Target, an XRE-family HTH domain transcriptional regulator from Catenuloplanes: MEPIVGGSKEAVQVGHVIRTARRARGWSQSRLIDRLRRQAAEEEYRHVLPSDESFKAMVSRWENGHKVPDINYRGLLCRVLAVEPSDLGLGGS

Starting nanobody, numbered sequentially along the chain: EVQLVESGGGLVQAGGSLRLSCVASGIDVEYNSLAWYRQPPGNERDWVATIVRSLTVEADSVKGRFTVSRDNAKNTLYLQMNSLEPEDTATYYCWDGLEKIWGQGTLVTVSS

A model of the two together, with the target as the first chain:
Amino acid sequence: MEPIVGGSKEAVQVGHVIRTARRARGWSQSRLIDRLRRQAAEEEYRHVLPSDESFKAMVSRWENGHKVPDINYRGLLCRVLAVEPSDLGLGGS
Amino acid sequence: EVQLVESGGGLVQAGGSLRLSCVASGIDVEYNSLAWYRQPPGNERDWVATIVRSLTVEADSVKGRFTVSRDNAKNTLYLQMNSLEPEDTATYYCWDGLEKIWGQGTLVTVSS
Repeated sequence: MEPIVGGSKEAVQVGHVIRTARRARGWSQSRLIDRLRRQAAEEEYRHVLPSDESFKAMVSRWENGHKVPDINYRGLLCRVLAVEPSDLGLGGS
Repeated sequence: EVQLVESGGGLVQAGGSLRLSCVASGIDVEYNSLAWYRQPPGNERDWVATIVRSLTVEADSVKGRFTVSRDNAKNTLYLQMNSLEPEDTATYYCWDGLEKIWGQGTLVTVSS
């Protein structure tokens, strides 16, 4: 439903952007994870991605405003969701 | 200090259209995550649509019939409701997901 509880206003706002962009595509969180993995592979992303279970928990925490994605995940999210870097709190990136 | 004021509700025949407005003060509708919810008589409040930045999404039950939008110059959020059905009868609420503030609601009644 509804109100995100906890987290900074920045974290809440970023979470709403991620959720809205995902839902606008009709994607489940699992589908978003699959797309993030595919994008990371295409970019030769050098960081280890978590297991599907852990990744789903991370996405849920991001969308609910409990945690802000780190800079590397925000980069992948921008490219996968086709949102502007400023929408995810990335200045000029 | 933050206020959301809905208007535009009323009685409408099935198949008709209405545009709801939510005038905001104390926030920036261009930035904040804003949403429409509705509460059918005797039921829980259900999510209808969200707008944040340039992104919009509508619930599957209203997709293609309802459109959320905003006018930044008027600091106003809109819900355009087309092809209304009796099941759309509800009190419609504007919600600011960042400030966690509800509007007062505006009643929409769709008669068959």

All structures and effects on binding described here came from computation, not from experiment.

## Trial 1

The starting design, the first reference, received S33->Q, V52->F and L55->T. In CDR1, S33 had hydrogen-bonded to target H16. In CDR2, V52 had touched target V17 and T20, and L55 target V17, A21 and V83. Computed binding went down sharply, and no reliable pose emerged. Crowding or lost hydrophobic contact could have been responsible.

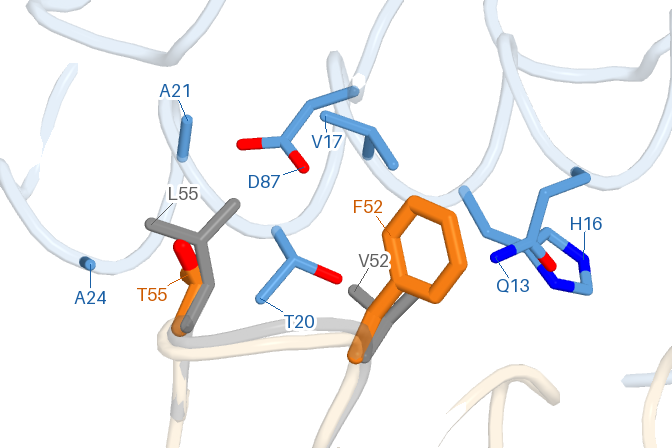
L55->T and V52->F overlaid on the earlier pose near target V17, T20 and A21, with old side chains gray, new ones orange and target residues blue. The close-ups each come from a single predicted structure, whose polar contacts are dashed; the text follows the consensus of the predictions, so the two can differ.

## Trial 2

L98->E replaced a CDR3 leucine that lay against target K9, V12 and Q13. The calculation strongly disfavored it, and the binder could not be placed confidently. Despite the nearby lysine, a carboxylate was probably a poor cover for the target's nonpolar V12.

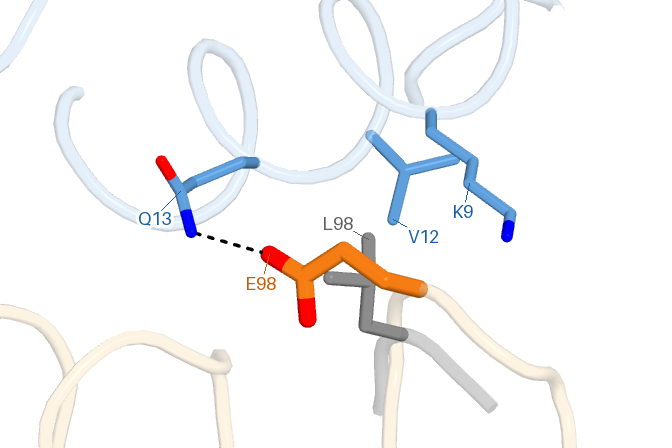
L98->E beside target K9, V12 and Q13.

## Trial 3

G97->D added a side chain where CDR3 had only grazed target V12 and H16. The modelled interface deteriorated greatly. The pose was uncertain, so the contacts offered no explanation.

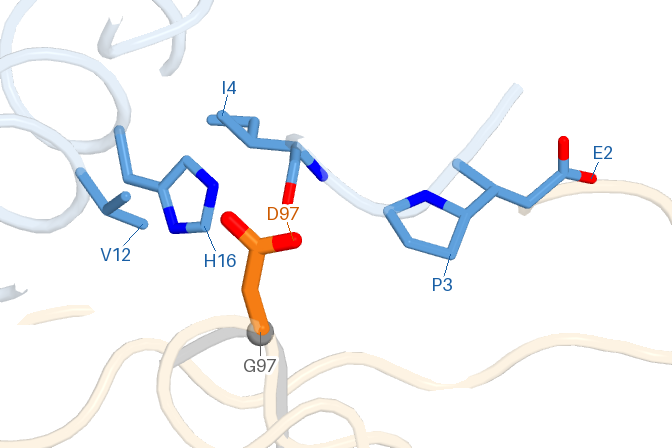
G97->D overlaid on the earlier pose near target P3, V12 and H16.

## Trial 4

Y31->K, V52->I and L98->E were combined. Y31 had contacted target Q13, including through a backbone hydrogen bond, V52 target V17 and T20, and L98 target K9, V12 and Q13. The variant came out far behind in the prediction, without a dependable pose. L98->E had done as much alone, so the other changes could not be judged.

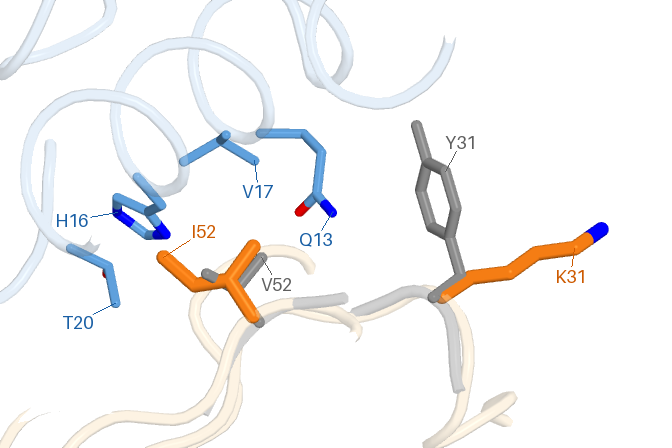
V52->I and Y31->K overlaid on the earlier pose near target Q13, V17 and T20.

## Trial 5

The changes were N32->Q, T56->I and L98->I. N32 had brushed target Q13, T56 had brushed target T20 and A24, and L98 had rested on target K9, V12 and Q13. Computed binding went up greatly, and all three were carried into the new reference.

The pose shifted. I98 now met target V12, Q13 and H16, while I56 made no steady contact. Target Q13 gained hydrogen bonds to binder R53 and the backbones of E30 and Q32, and binder T50 settled against target T20. Binder Y31 largely left target Q13, and W47 left target R23. The richer bonding around Q13 may explain the gain, though no single change could be credited.

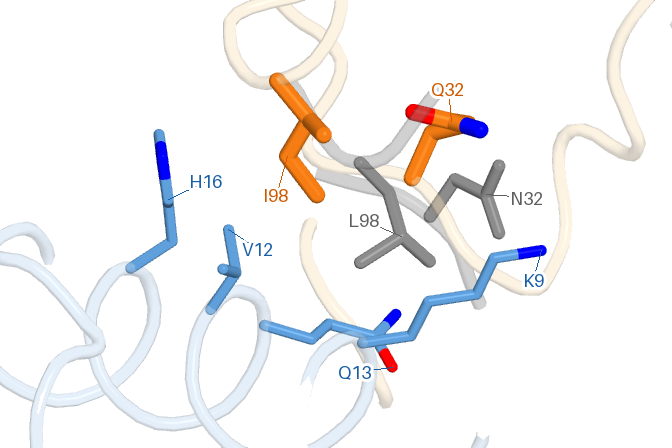
L98->I and N32->Q beside target K9, V12, Q13 and H16.

## Trial 6

Next came E30->D, T50->Q and L55->I. The E30 backbone had bonded to target Q13, T50 had touched target T20, and L55 target V17, T20 and A21. The modelled interface deteriorated markedly.

Q50 and I55 kept those contacts, with I55 adding target V83, but D30 had no stable partner. Binder Q32 and R53 lost their bonds to target Q13, and Y31 returned to it. Undoing the network from trial 5 plausibly caused the loss.

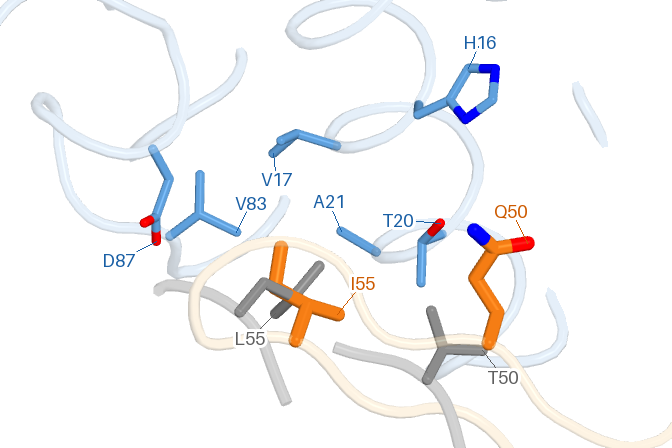
L55->I and T50->Q beside target V17, T20, A21 and V83.

## Trial 7

S54->H replaced a CDR2 serine that hydrogen-bonded to target D87 through both backbone and side chain. Computed binding fell steeply, and the pose became unreliable. A bulky ring probably could not reproduce the small hydroxyl's bond.

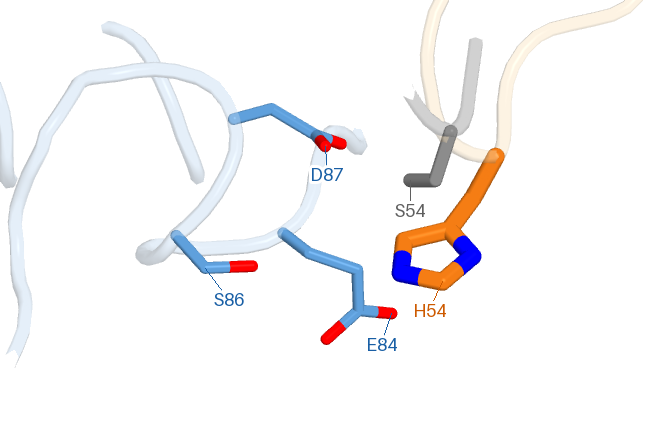
S54->H beside target E84, S86 and D87.

## Trial 8

G97->D was tried again, on a reference whose glycine made only faint contact with target H16. The calculation favored it, and it joined the reference.

D97 lay against target H16 and hydrogen-bonded to it, a natural pairing of carboxylate and imidazole. Since the same change had fared badly in trial 3, the shifted pose had probably brought it into a suitable position.

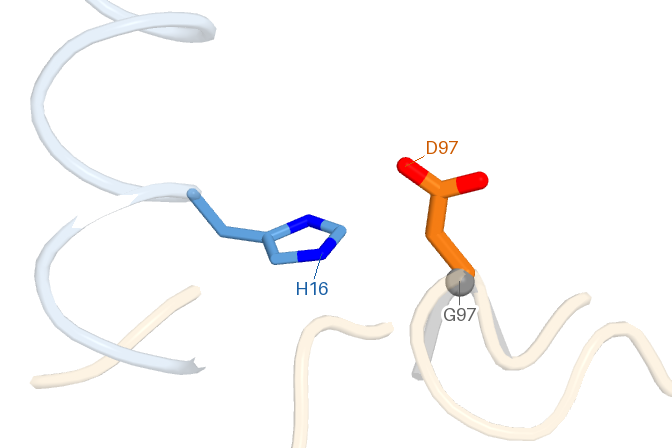
G97->D beside target H16.

## Trial 9

R53->L, S54->D and L55->F altered consecutive CDR2 residues. R53 had formed a salt bridge with target E10, hydrogen-bonded to target Q13 and the S86 and D87 backbone, and touched target V17. S54 had bonded to target D87, and L55 had covered target V17, T20 and A21. The prediction put the variant far behind, with no trustworthy pose. Removing a positive charge and adding a negative one likely suited this acidic patch poorly.

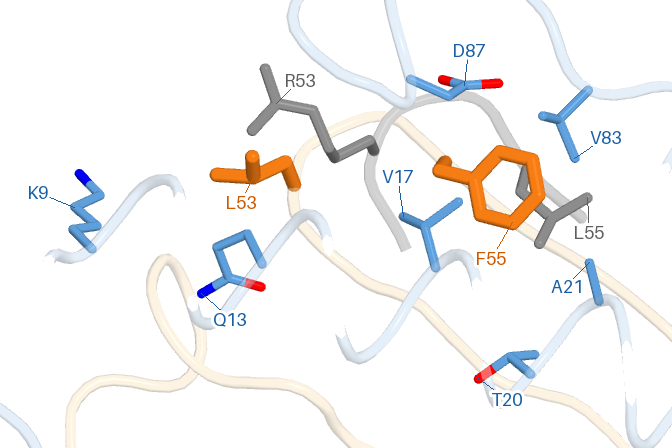
R53->L and L55->F beside target Q13, V17, A21 and D87.

## Trial 10

Y31->R, S33->Q and D97->N were made together. Y31 had skimmed target Q13, while S33 and D97 had both hydrogen-bonded to target H16. Computed binding dropped heavily, and no clear pose remained. Disturbing both histidine partners was a possible cause.

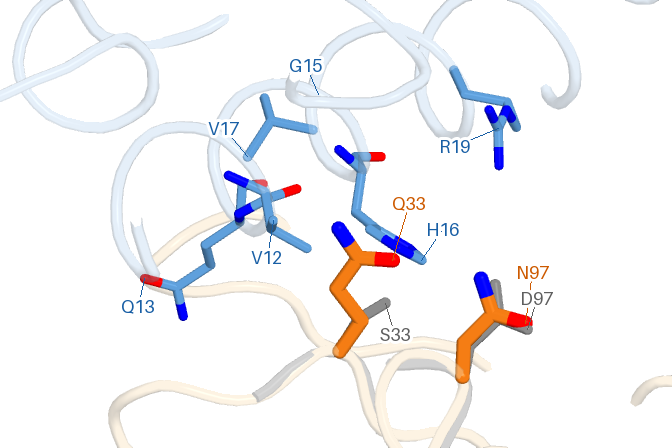
D97->N and S33->Q overlaid on the earlier pose near target Q13, H16 and R19.

## Trial 11

T50->S, S54->G and V57->S shortened three side chains. T50 had touched target T20, S54 had bonded to target D87, and V57 had touched target T20 and A24. The calculation heavily disfavored the set and left its placement uncertain. Less packing along the target helix and the missing S54 hydroxyl may both have mattered.

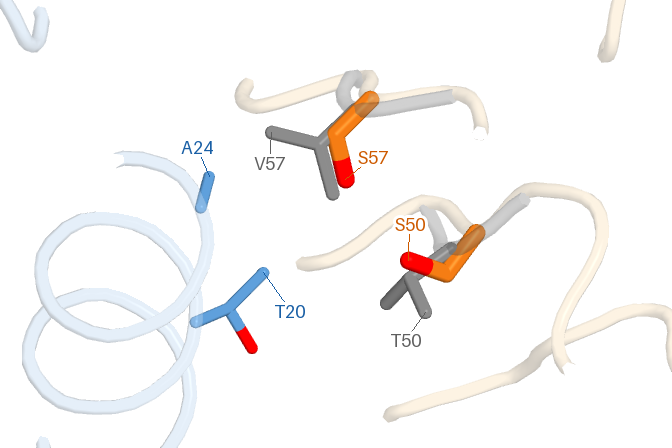
V57->S and T50->S overlaid on the earlier pose near target T20 and A24.

## Trial 12

R53->E reversed the charge of the residue linking target E10, Q13, V17, S86 and D87. The modelled interface deteriorated severely, with no credible pose. Glutamate could not donate arginine's hydrogen bonds and was probably repelled by target E10 and D87.

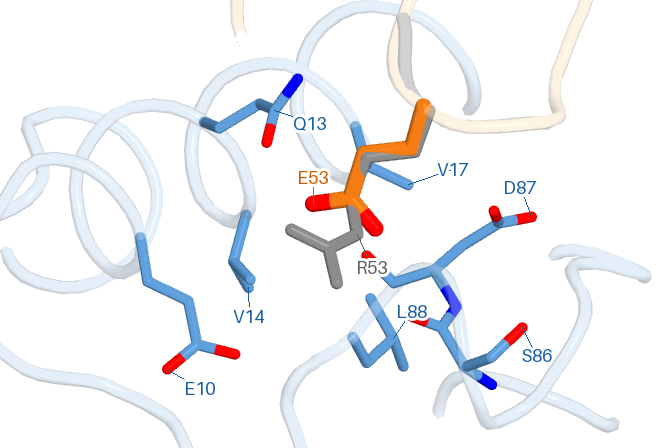
R53->E overlaid on the earlier pose near target E10, Q13, S86 and D87.

## Trial 13

S54->A removed just the hydroxyl that bonded to target D87. It came out far behind in the prediction. A54 kept the backbone bond to target D87, which suggested that the side-chain bond itself was important.

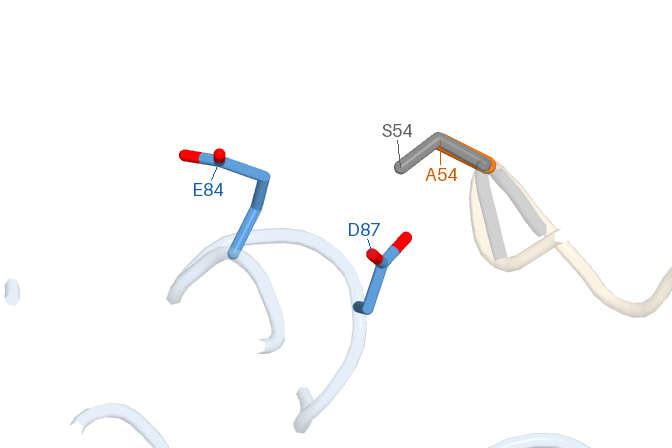
S54->A beside target E84 and D87.

## Trial 14

The changes were Y31->H, S33->P and S54->K. Y31 had been marginal at target Q13, S33 had bonded to target H16, and S54 to target D87. Computed binding went down a long way.

In a shifted pose, the H31 backbone bonded to target Q13, P33 touched target Q13 and H16 without hydrogen bonding, and K54 found no lasting partner. Binder E30 and Q32 lost their bonds to target Q13, and R53 its salt bridge to target E10. These polar losses probably outweighed the new contacts.

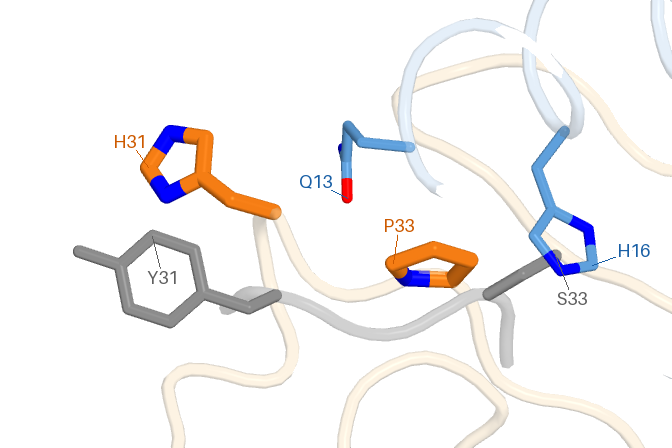
S33->P and Y31->H beside target Q13 and H16.

## Trial 15

Y31->L, S33->E and D97->N replaced a residue grazing target Q13 and the two bonded to target H16. The calculation disfavored them by a wide margin and yielded no firm pose. As in trial 10, the histidine's partners may have been disrupted, but neither change was isolated.

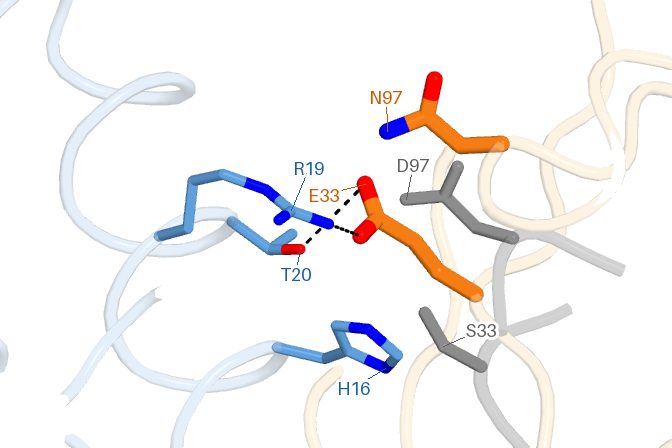
S33->E and D97->N beside target H16, R19 and T20.

## Trial 16

S54->F put an aromatic ring in place of the serine bonded to target D87. The modelled interface deteriorated sharply. F54 kept the backbone bond and lay against target S86 and D87, but that packing apparently could not replace the hydroxyl's bond.

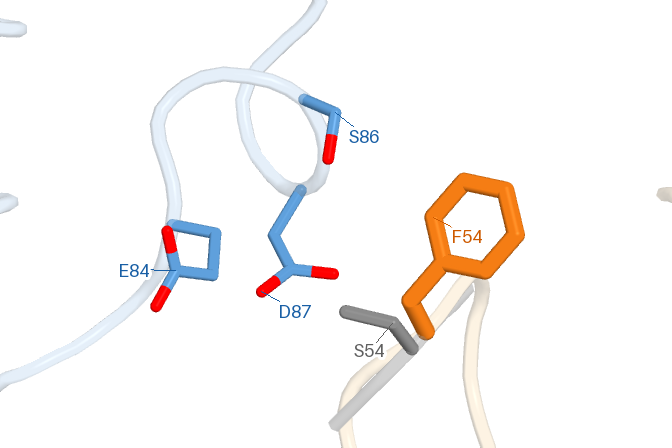
S54->F beside target E84, S86 and D87.

## Trial 17

V52->L, R53->K and V57->F were combined. V52 had touched target H16 and V17, R53 had bridged target E10, Q13, S86 and D87, and V57 had touched target T20 and A24. The variant finished far behind in the prediction, its pose unresolved. Lysine kept the charge but perhaps not arginine's spread of hydrogen bonds, and the larger hydrophobic residues may have crowded the helix.

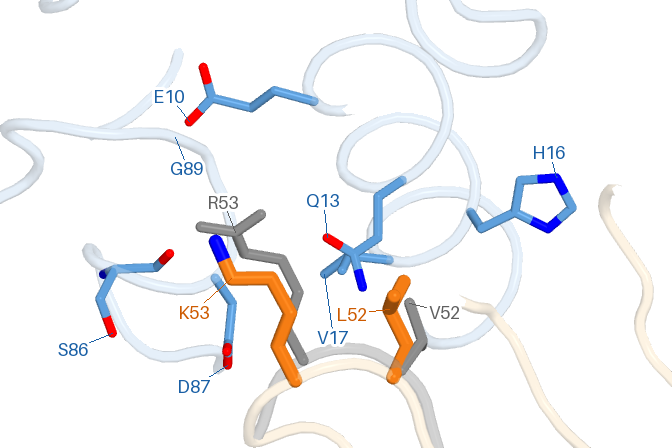
R53->K and V52->L overlaid on the earlier pose near target E10, H16, V17 and D87.

## Overall design

The best design came from trial 8 and carried N32->Q, T56->I, G97->D and L98->I. It came out far ahead of the start in the prediction, with moderate confidence in its interface.

Final sequence: EVQLVESGGGLVQAGGSLRLSCVASGIDVEYQSLAWYRQPPGNERDWVATIVRSLIVEADSVKGRFTVSRDNAKNTLYLQMNSLEPEDTATYYCWDDIEKIWGQGTLVTVSS

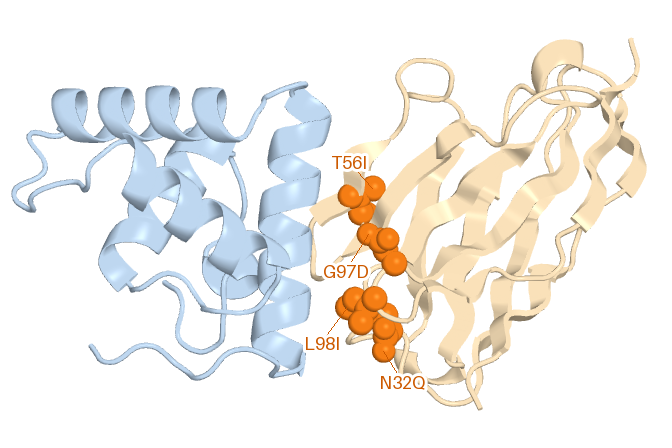
The final complex, with the target pale blue, the binder pale orange and side chains that differ from the start as orange spheres.

## What the target wants

At the target's acidic patch, the predictions favored binder R53, bonding to target E10, Q13, S86 and D87, and S54, offering a small hydroxyl to target D87. Target Q13 also engaged the binder backbone at 30 and 32. Target H16 was held by binder S33 and D97, although the aspartate helped only after the changes of trial 5.

Along the target helix from V12 to A24, the favored design used modest, mostly nonpolar side chains: binder T50, V52, L55, V57 and I98. Changes at the first four were only tried in combinations, so their individual needs remained uncertain.

The predictions argued against an acid at binder 53 or 98, and against trading S54 for alanine or a ring. Every combination that replaced S33 or loosened the bonding around target Q13 was also disfavored.